Client: The target is 3-hydroxybutyryl-CoA dehydrogenase from Bacillales, possibly just one domain of it.

Target sequence: MDFQNITIAGSGVLGSQIAYQTAFKGFHVYVYDISAEAIEQAKERISGLKARYRKDLGATEQEVDAAYNRISFSDDLGQAVASADLVIEAIPEVVSIKTDFYQKLGKLAPKKNGLCNELIDPTAKPVC

Starting antibody Fv: VH: QVQLVQSGGGVVQPGRSLKLSCLASGYSFSYNDMNWVKQRPGRGLEWIGRIESPGGTTHYNQDFKDRFTISRDKSKNTLYLQMNSLRPEDTAVYYCARWQPRALADWGQGTLVTVSS VL: DIQMTQSPSTLSASVGDRVTITCKASENIDSDLSWYQQKPGKAPKLLIYGASNLQTGVPSRFSGSGSGTDFTLTISSLQPDDFATYYCGQTYSMPFTFGQGTKVEVK

A model of the two together, with the target as the first chain:
Amino acid sequence: MDFQNITIAGSGVLGSQIAYQTAFKGFHVYVYDISAEAIEQAKERISGLKARYRKDLGATEQEVDAAYNRISFSDDLGQAVASADLVIEAIPEVVSIKTDFYQKLGKLAPKKNGLCNELIDPTAKPVC
Amino acid sequence: QVQLVQSGGGVVQPGRSLKLSCLASGYSFSYNDMNWVKQRPGRGLEWIGRIESPGGTTHYNQDFKDRFTISRDKSKNTLYLQMNSLRPEDTAVYYCARWQPRALADWGQGTLVTVSS
Amino acid sequence: DIQMTQSPSTLSASVGDRVTITCKASENIDSDLSWYQQKPGKAPKLLIYGASNLQTGVPSRFSGSGSGTDFTLTISSLQPDDFATYYCGQTYSMPFTFGQGTKVEVK
Repeated sequence: MDFQNITIAGSGVLGSQIAYQTAFKGFHVYVYDISAEAIEQAKERISGLKARYRKDLGATEQEVDAAYNRISFSDDLGQAVASADLVIEAIPEVVSIKTDFYQKLGKLAPKKNGLCNELIDPTAKPVC
Repeated sequence: QVQLVQSGGGVVQPGRSLKLSCLASGYSFSYNDMNWVKQRPGRGLEWIGRIESPGGTTHYNQDFKDRFTISRDKSKNTLYLQMNSLRPEDTAVYYCARWQPRALADWGQGTLVTVSS
Repeated sequence: DIQMTQSPSTLSASVGDRVTITCKASENIDSDLSWYQQKPGKAPKLLIYGASNLQTGVPSRFSGSGSGTDFTLTISSLQPDDFATYYCGQTYSMPFTFGQGTKVEVK
């Protein structure tokens, strides 16, 4: 079974990098965070990644724009995970924040969420 | 519920200007990219351009870049299309649309612009 | 600019028919292809994004397939609500471009 729809929970420096790299590899990506301000900052970080991918990796303008076009953003967790095949956690290591996130996710995740828990980054936690 | 309510259309003479509006609600306007799409009567769809949010960076189909300008007012949740030096071939329905990855997911009802003498 | 070509331009069908519409891109667009339905006097409605992902609220009789340059929209059993014009659109490269449309009409 191939993953096509990946959700990144947490839009900090690491979450934004995971999201852009995942989209660059051709996946459909949703980025979730709790506030519009966090998401605005993530989009600014991702804009910087376009330039770095062009300069440092030799990506074409088409390739970097295509990656950007595959990323959606939402501060609504249900919307962000509705179609997810995999959820990658990049949330701060604060127990109350993580507990709240996992409780909401348990209510909202699709029933095939066994595939949502695979870890792609050593600091990201599998979720499903 | 996402809603895009359009206004500002009408009948204008060639060479004149017109500014279209698209009022957004039901989602965070502050981080959602917005687009304009043209459809001539009985014809297909033609992408005009996109404005990124935040930052306001614009991208245009080159066919429109010299006469059309996309802007927004975040405090009013409103997207704009400024259309200058209008020609008869600009007669069309103009749609605003909210970006979702790989697609235009939510569309306004469309605004008719008629350019004739 | 990436040219999008739909076939057929017009299709006559009856309720219950299996309907297939194709869309061909002039160059590789990976899976960055969407399908839209439009009825007279209405805005387009998104059906399929990323070539094969069904938009929320769209009936499961709609499906999409393909990658690269050749894409297909399928309606497994046509319903009265499905008589409309269908467009494909690509989002791989700006300017975003659309197919010329396929009108599905009553046989």

Consultant: All structures and effects here are predictions, with no binding measurements behind them.

Client: Numbering each chain sequentially, with H: for heavy, L: for light and no prefix for the target, what does H:Asp33Phe do in CDR-H1?

Consultant: It is predicted to bind more weakly. The aspartate forms a salt bridge with Lys43 and a hydrogen bond to Tyr68. Phenylalanine can make neither and rests against Phe73 instead. H:Glu52 picks up both partners, but that apparently fails to compensate.

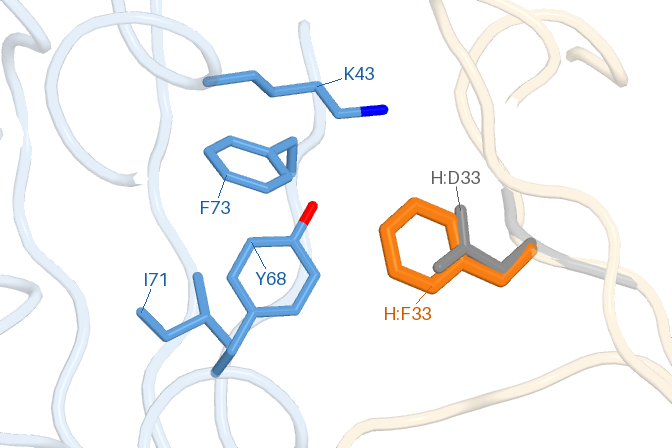
H:Asp33Phe near Lys43, Tyr68 and Phe73, with the old binder laid onto the new pose, the old side chain gray, the new orange and target residues blue. Only one of the repeated predictions is pictured each time, with dashes for its possible hydrogen bonds; only those that persist from model to model count as bonds in the text.

Client: What about H:Gln100Gly in CDR-H3?

Consultant: Predicted binding is tighter, and this becomes the baseline. Glutamine has no lasting target contact and glycine only grazes Ser72, so contacts don't explain the gain. Glycine may let the loop settle more comfortably.

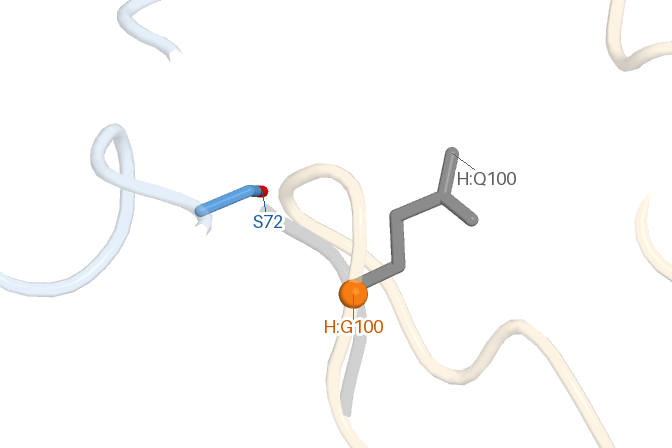
H:Gln100Gly beside Ser72.

Client: And L:Asp32Ser in CDR-L1 with L:Asn53Asp in CDR-L2?

Consultant: Predicted binding is about the same, so neither is kept. Serine gives up the aspartate's packing and salt bridge with Arg70, while position 53 goes from hydrogen bonding with Asn5 to hardly reaching it. Those contacts seem dispensable here, though the mutations are only assessed together.

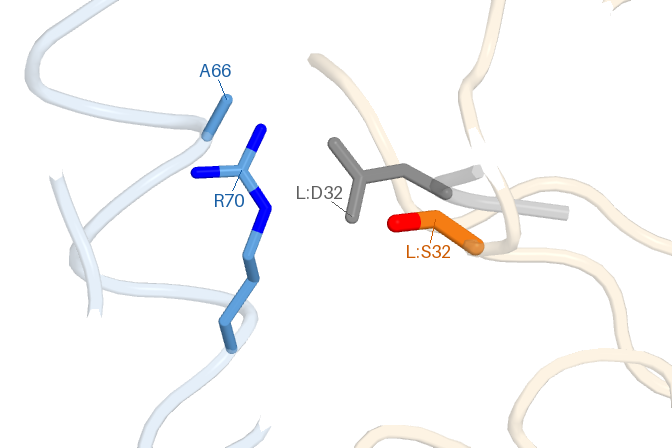
L:Asp32Ser with Ala66 and Arg70.

Client: How does H:Tyr31His fare in CDR-H1?

Consultant: It is predicted to bind far more weakly. Tyrosine lies against Ala36, Ile39, Phe73, Ser74 and Asp75, hydrogen bonds to Asp75's side chain and backbone, and bonds to Lys43 through its own backbone. Histidine retains only packing on Asp75, probably being too small and polar to fill the site.

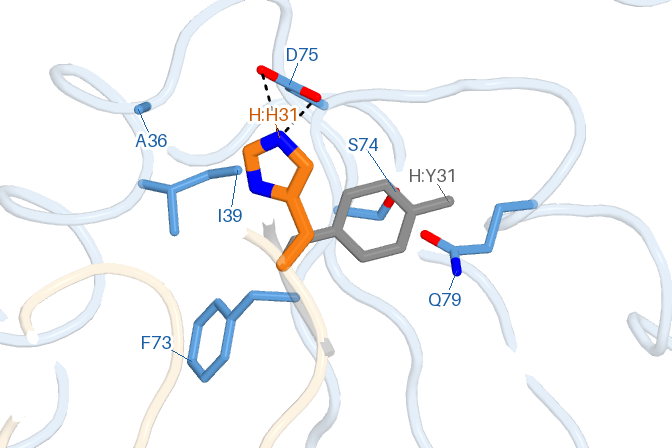
H:Tyr31His near Ala36, Ile39, Phe73 and Asp75, with the old binder laid onto the new pose.

Client: What happens with H:Pro54Asn in CDR-H2?

Consultant: Much weaker binding is predicted. Proline sits against Glu40, Lys43 and Glu44 on a target helix, whereas asparagine touches only Lys43. New hydrogen bonds form nearby, but H:Tyr31 loses its hold on Phe73 and Ser74. The rigid proline may help position both loops.

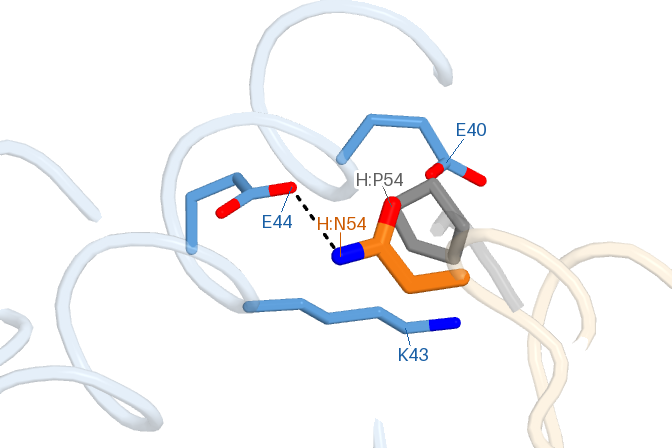
H:Pro54Asn facing Glu40, Lys43 and Glu44.

Client: And H:Asp33Asn?

Consultant: This mutant is predicted to bind far more weakly. Asparagine hydrogen bonds to Lys43, but the salt bridge and the bond to Tyr68 disappear, as does H:Ser30's bond to Glu40. Since asparagine nearly matches aspartate's shape, the negative charge is probably what matters.

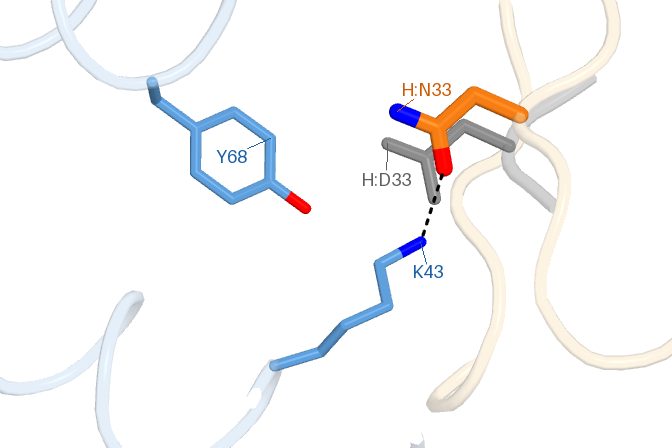
H:Asp33Asn with Lys43 and Tyr68.

Client: What does H:Pro54Ser do?

Consultant: It brings a large drop in predicted binding. Serine hydrogen bonds to Glu40 and touches Lys43, but loses proline's contact with Glu44. H:Tyr31 again slips off Phe73 and Ser74, suggesting that an added hydrogen bond cannot replace proline's shape.

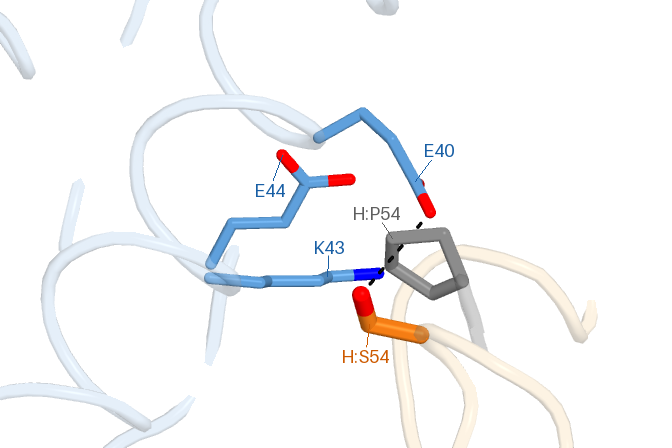
H:Pro54Ser beside Glu40, Lys43 and Glu44.

Client: How about H:Arg102Tyr in CDR-H3 with L:Tyr49Asp in the framework?

Consultant: Predicted binding hardly changes, and the baseline stays. Arginine packs against His28 and Arg70, placing two positive charges close together. Tyrosine removes that pairing and adds packing and hydrogen bonds with Val29 and Ser72. Meanwhile, light-chain position 49 loses its faint touch on Ser83. A gain and a loss might cancel, but they can't be separated.

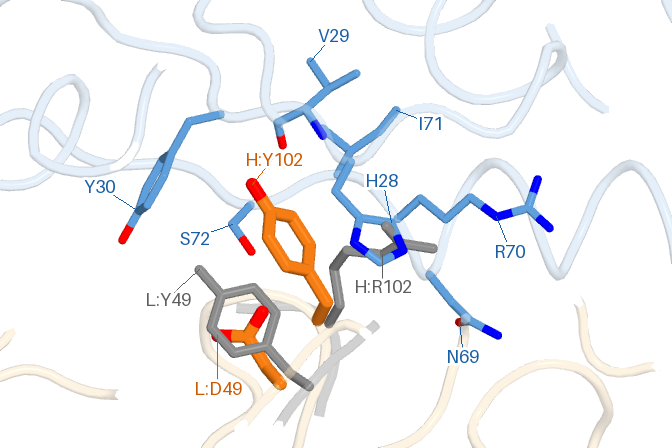
H:Arg102Tyr and L:Tyr49Asp, with His28, Val29, Arg70 and Ser72.

Client: And H:Arg102Trp alone?

Consultant: It is predicted to bind more tightly and becomes the baseline. Tryptophan keeps the His28 and Arg70 contacts and spreads over Asn5, Val29, Ile71 and Ser72, largely strand residues. It hydrogen bonds to Ser72 and the backbones of Val29 and Arg70, while L:Asp32 gains a bond to His28. Broader coverage and relief from charge repulsion probably both help.

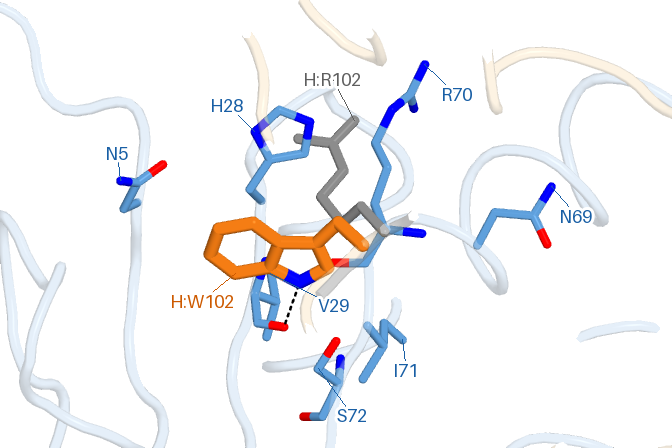
H:Arg102Trp among Asn5, His28, Val29, Arg70, Ile71 and Ser72.

Client: What does H:Tyr31His do on this baseline?

Consultant: Predicted binding is again far weaker. Histidine now keeps contact with Ala36, Ile39, Lys43 and Asp75, but misses Phe73, Ser74 and both hydrogen bonds to Asp75. Tyrosine's reach and hydroxyl appear important on either baseline.

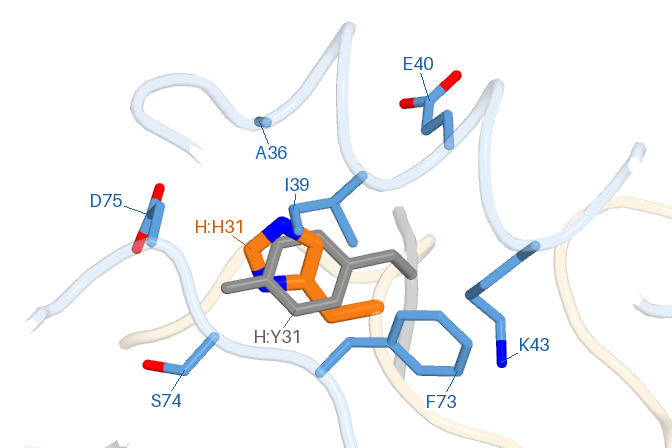
H:Tyr31His with Ala36, Ile39, Lys43, Phe73 and Asp75.

Client: What about H:Pro101Thr in CDR-H3?

Consultant: Predicted binding holds level, so it isn't adopted. Both residues lie against Tyr30. Threonine, which unlike proline has a backbone NH, adds a backbone hydrogen bond to Ser72. H:Trp102 is still in place, but L:Ser93 loses its bond to Gln62, possibly offsetting the new one.

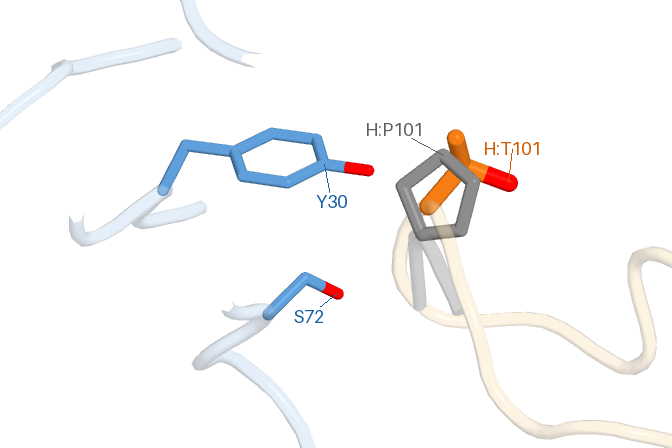
H:Pro101Thr beside Tyr30 and Ser72.

Client: And H:Trp99Phe with H:Pro101Asn, in the same loop?

Consultant: The pair is predicted to bind more tightly, and both join the baseline. Phenylalanine preserves tryptophan's packing on Asn69 with less bulk. Asparagine replaces proline's packing on Tyr30 with a hydrogen bond and also bonds to Ser72 through its backbone. L:Tyr92 gains contact with Ala66 too. These contacts could explain the gain, but neither mutation can be credited alone.

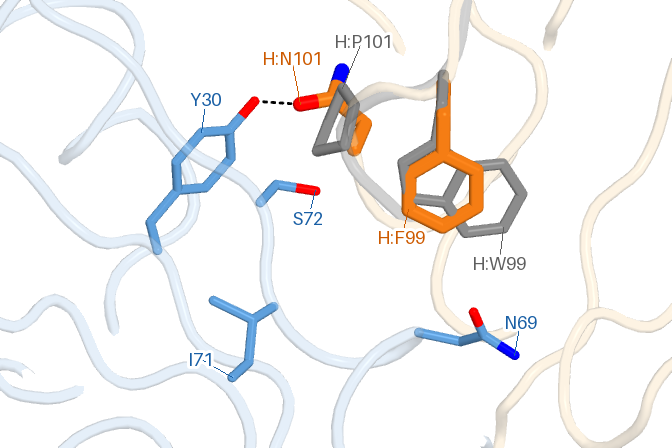
H:Trp99Phe and H:Pro101Asn with Tyr30, Asn69 and Ser72.

Client: How does H:Pro54Arg compare?

Consultant: Weaker binding is predicted. Arginine touches Lys43 and Glu44 and forms a salt bridge with the latter, but leaves Glu40. H:Ser53 also swaps its backbone bond to Lys43 for a side-chain one. As with asparagine and serine, losing proline's rigidity and fit seems to outweigh new polar contacts.

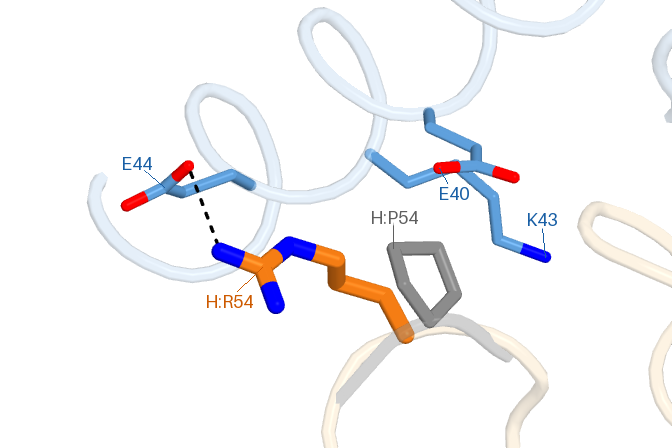
H:Pro54Arg near Glu40, Lys43 and Glu44.

Client: What happens with L:Gly50Tyr in CDR-L2?

Consultant: The mutant is predicted to bind more weakly. Glycine just brushes His28, whereas tyrosine presses against Gln4, Asn5 and His28. However, L:Asp30 loses its salt bridge to Arg70, L:Asp32 its packing there, and H:Phe99 its contact with Asn69. The bulky ring may push its neighbors out of position.

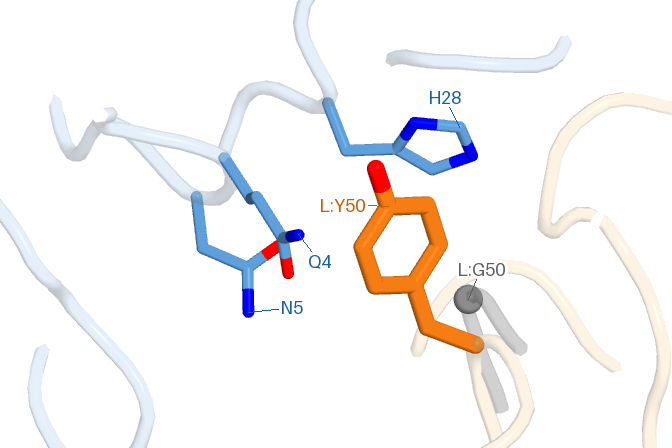
L:Gly50Tyr against Gln4, Asn5 and His28.

Client: And H:Ser28Met in CDR-H1?

Consultant: Predicted binding is essentially unchanged, so serine stays. It only skims Ala36, and methionine finds no stable contact. At this edge of the interface, a longer hydrophobic side chain seems to have nothing to grip.

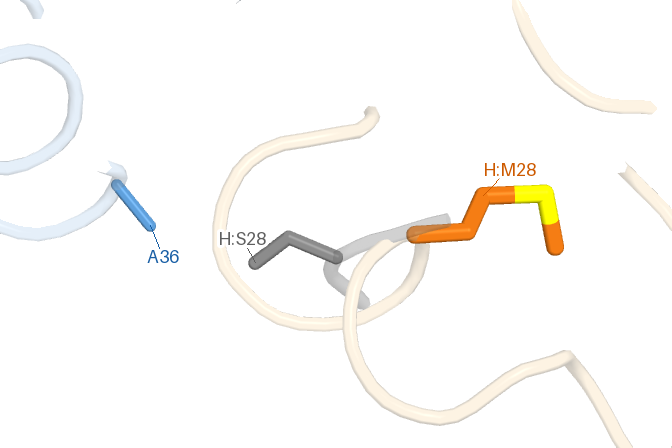
H:Ser28Met near Ala36.

Client: What does H:Phe99Tyr do?

Consultant: It leaves predicted binding about the same and isn't kept. Tyrosine packs on Asn69 as phenylalanine does, and adds a hydrogen bond to that residue's backbone. The bond may only repay the cost of taking the hydroxyl out of water.

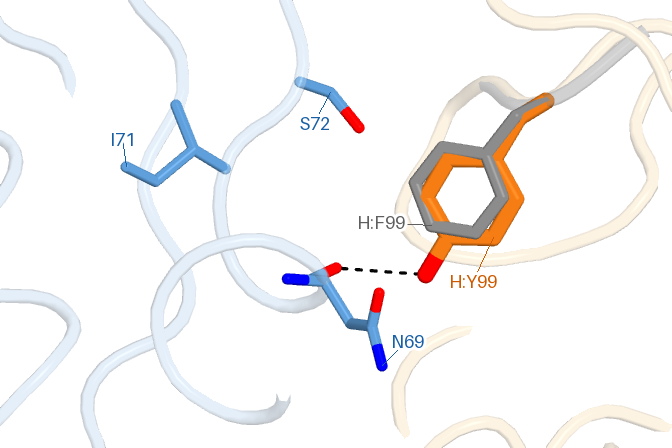
H:Phe99Tyr with Asn69, Ile71 and Ser72.

Client: Which design comes out best overall?

Consultant: The one carrying H:Trp99Phe, H:Gln100Gly, H:Pro101Asn and H:Arg102Trp, all in CDR-H3. It is predicted to bind far more tightly than the starting antibody, and its interface is modelled with confidence.

Final sequence: VH: QVQLVQSGGGVVQPGRSLKLSCLASGYSFSYNDMNWVKQRPGRGLEWIGRIESPGGTTHYNQDFKDRFTISRDKSKNTLYLQMNSLRPEDTAVYYCARFGNWALADWGQGTLVTVSS VL: DIQMTQSPSTLSASVGDRVTITCKASENIDSDLSWYQQKPGKAPKLLIYGASNLQTGVPSRFSGSGSGTDFTLTISSLQPDDFATYYCGQTYSMPFTFGQGTKVEVK

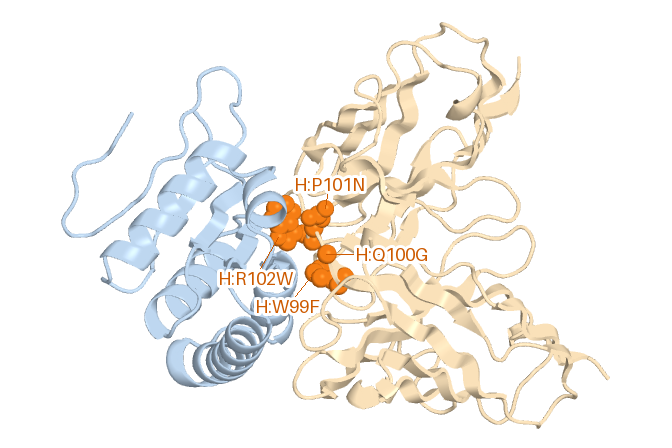
The whole final complex, with the target pale blue, the binder pale orange and side chains that differ from the start as orange spheres.

Client: So what does this target want from a binder?

Consultant: Around the helix bearing Lys43, the predictions favor keeping H:Tyr31 to span Ala36, Ile39 and Phe73 through Asp75, a negative H:Asp33 for Lys43 and Tyr68, and a rigid H:Pro54 against Glu40, Lys43 and Glu44.

Along the target's strands, they favor a broad aromatic at heavy-chain position 102, with tryptophan covering His28 to Tyr30 and Arg70 to Ser72. The favored loop also has glycine at 100, and pairs phenylalanine or tyrosine at 99, against Asn69, with asparagine at 101, bonding to Tyr30 and Ser72. The light chain supplies aspartates near Arg70, though L:Asp32 appears replaceable in the one pairing tried.

The predictions argue against histidine at heavy-chain position 31, neutralizing 33, replacing the proline at 54, putting positive charge at 102 beside Arg70, or adding bulk at light-chain position 50. An extra hydrogen bond or salt bridge is no assurance of tighter predicted binding, especially when it disturbs contacts already in place.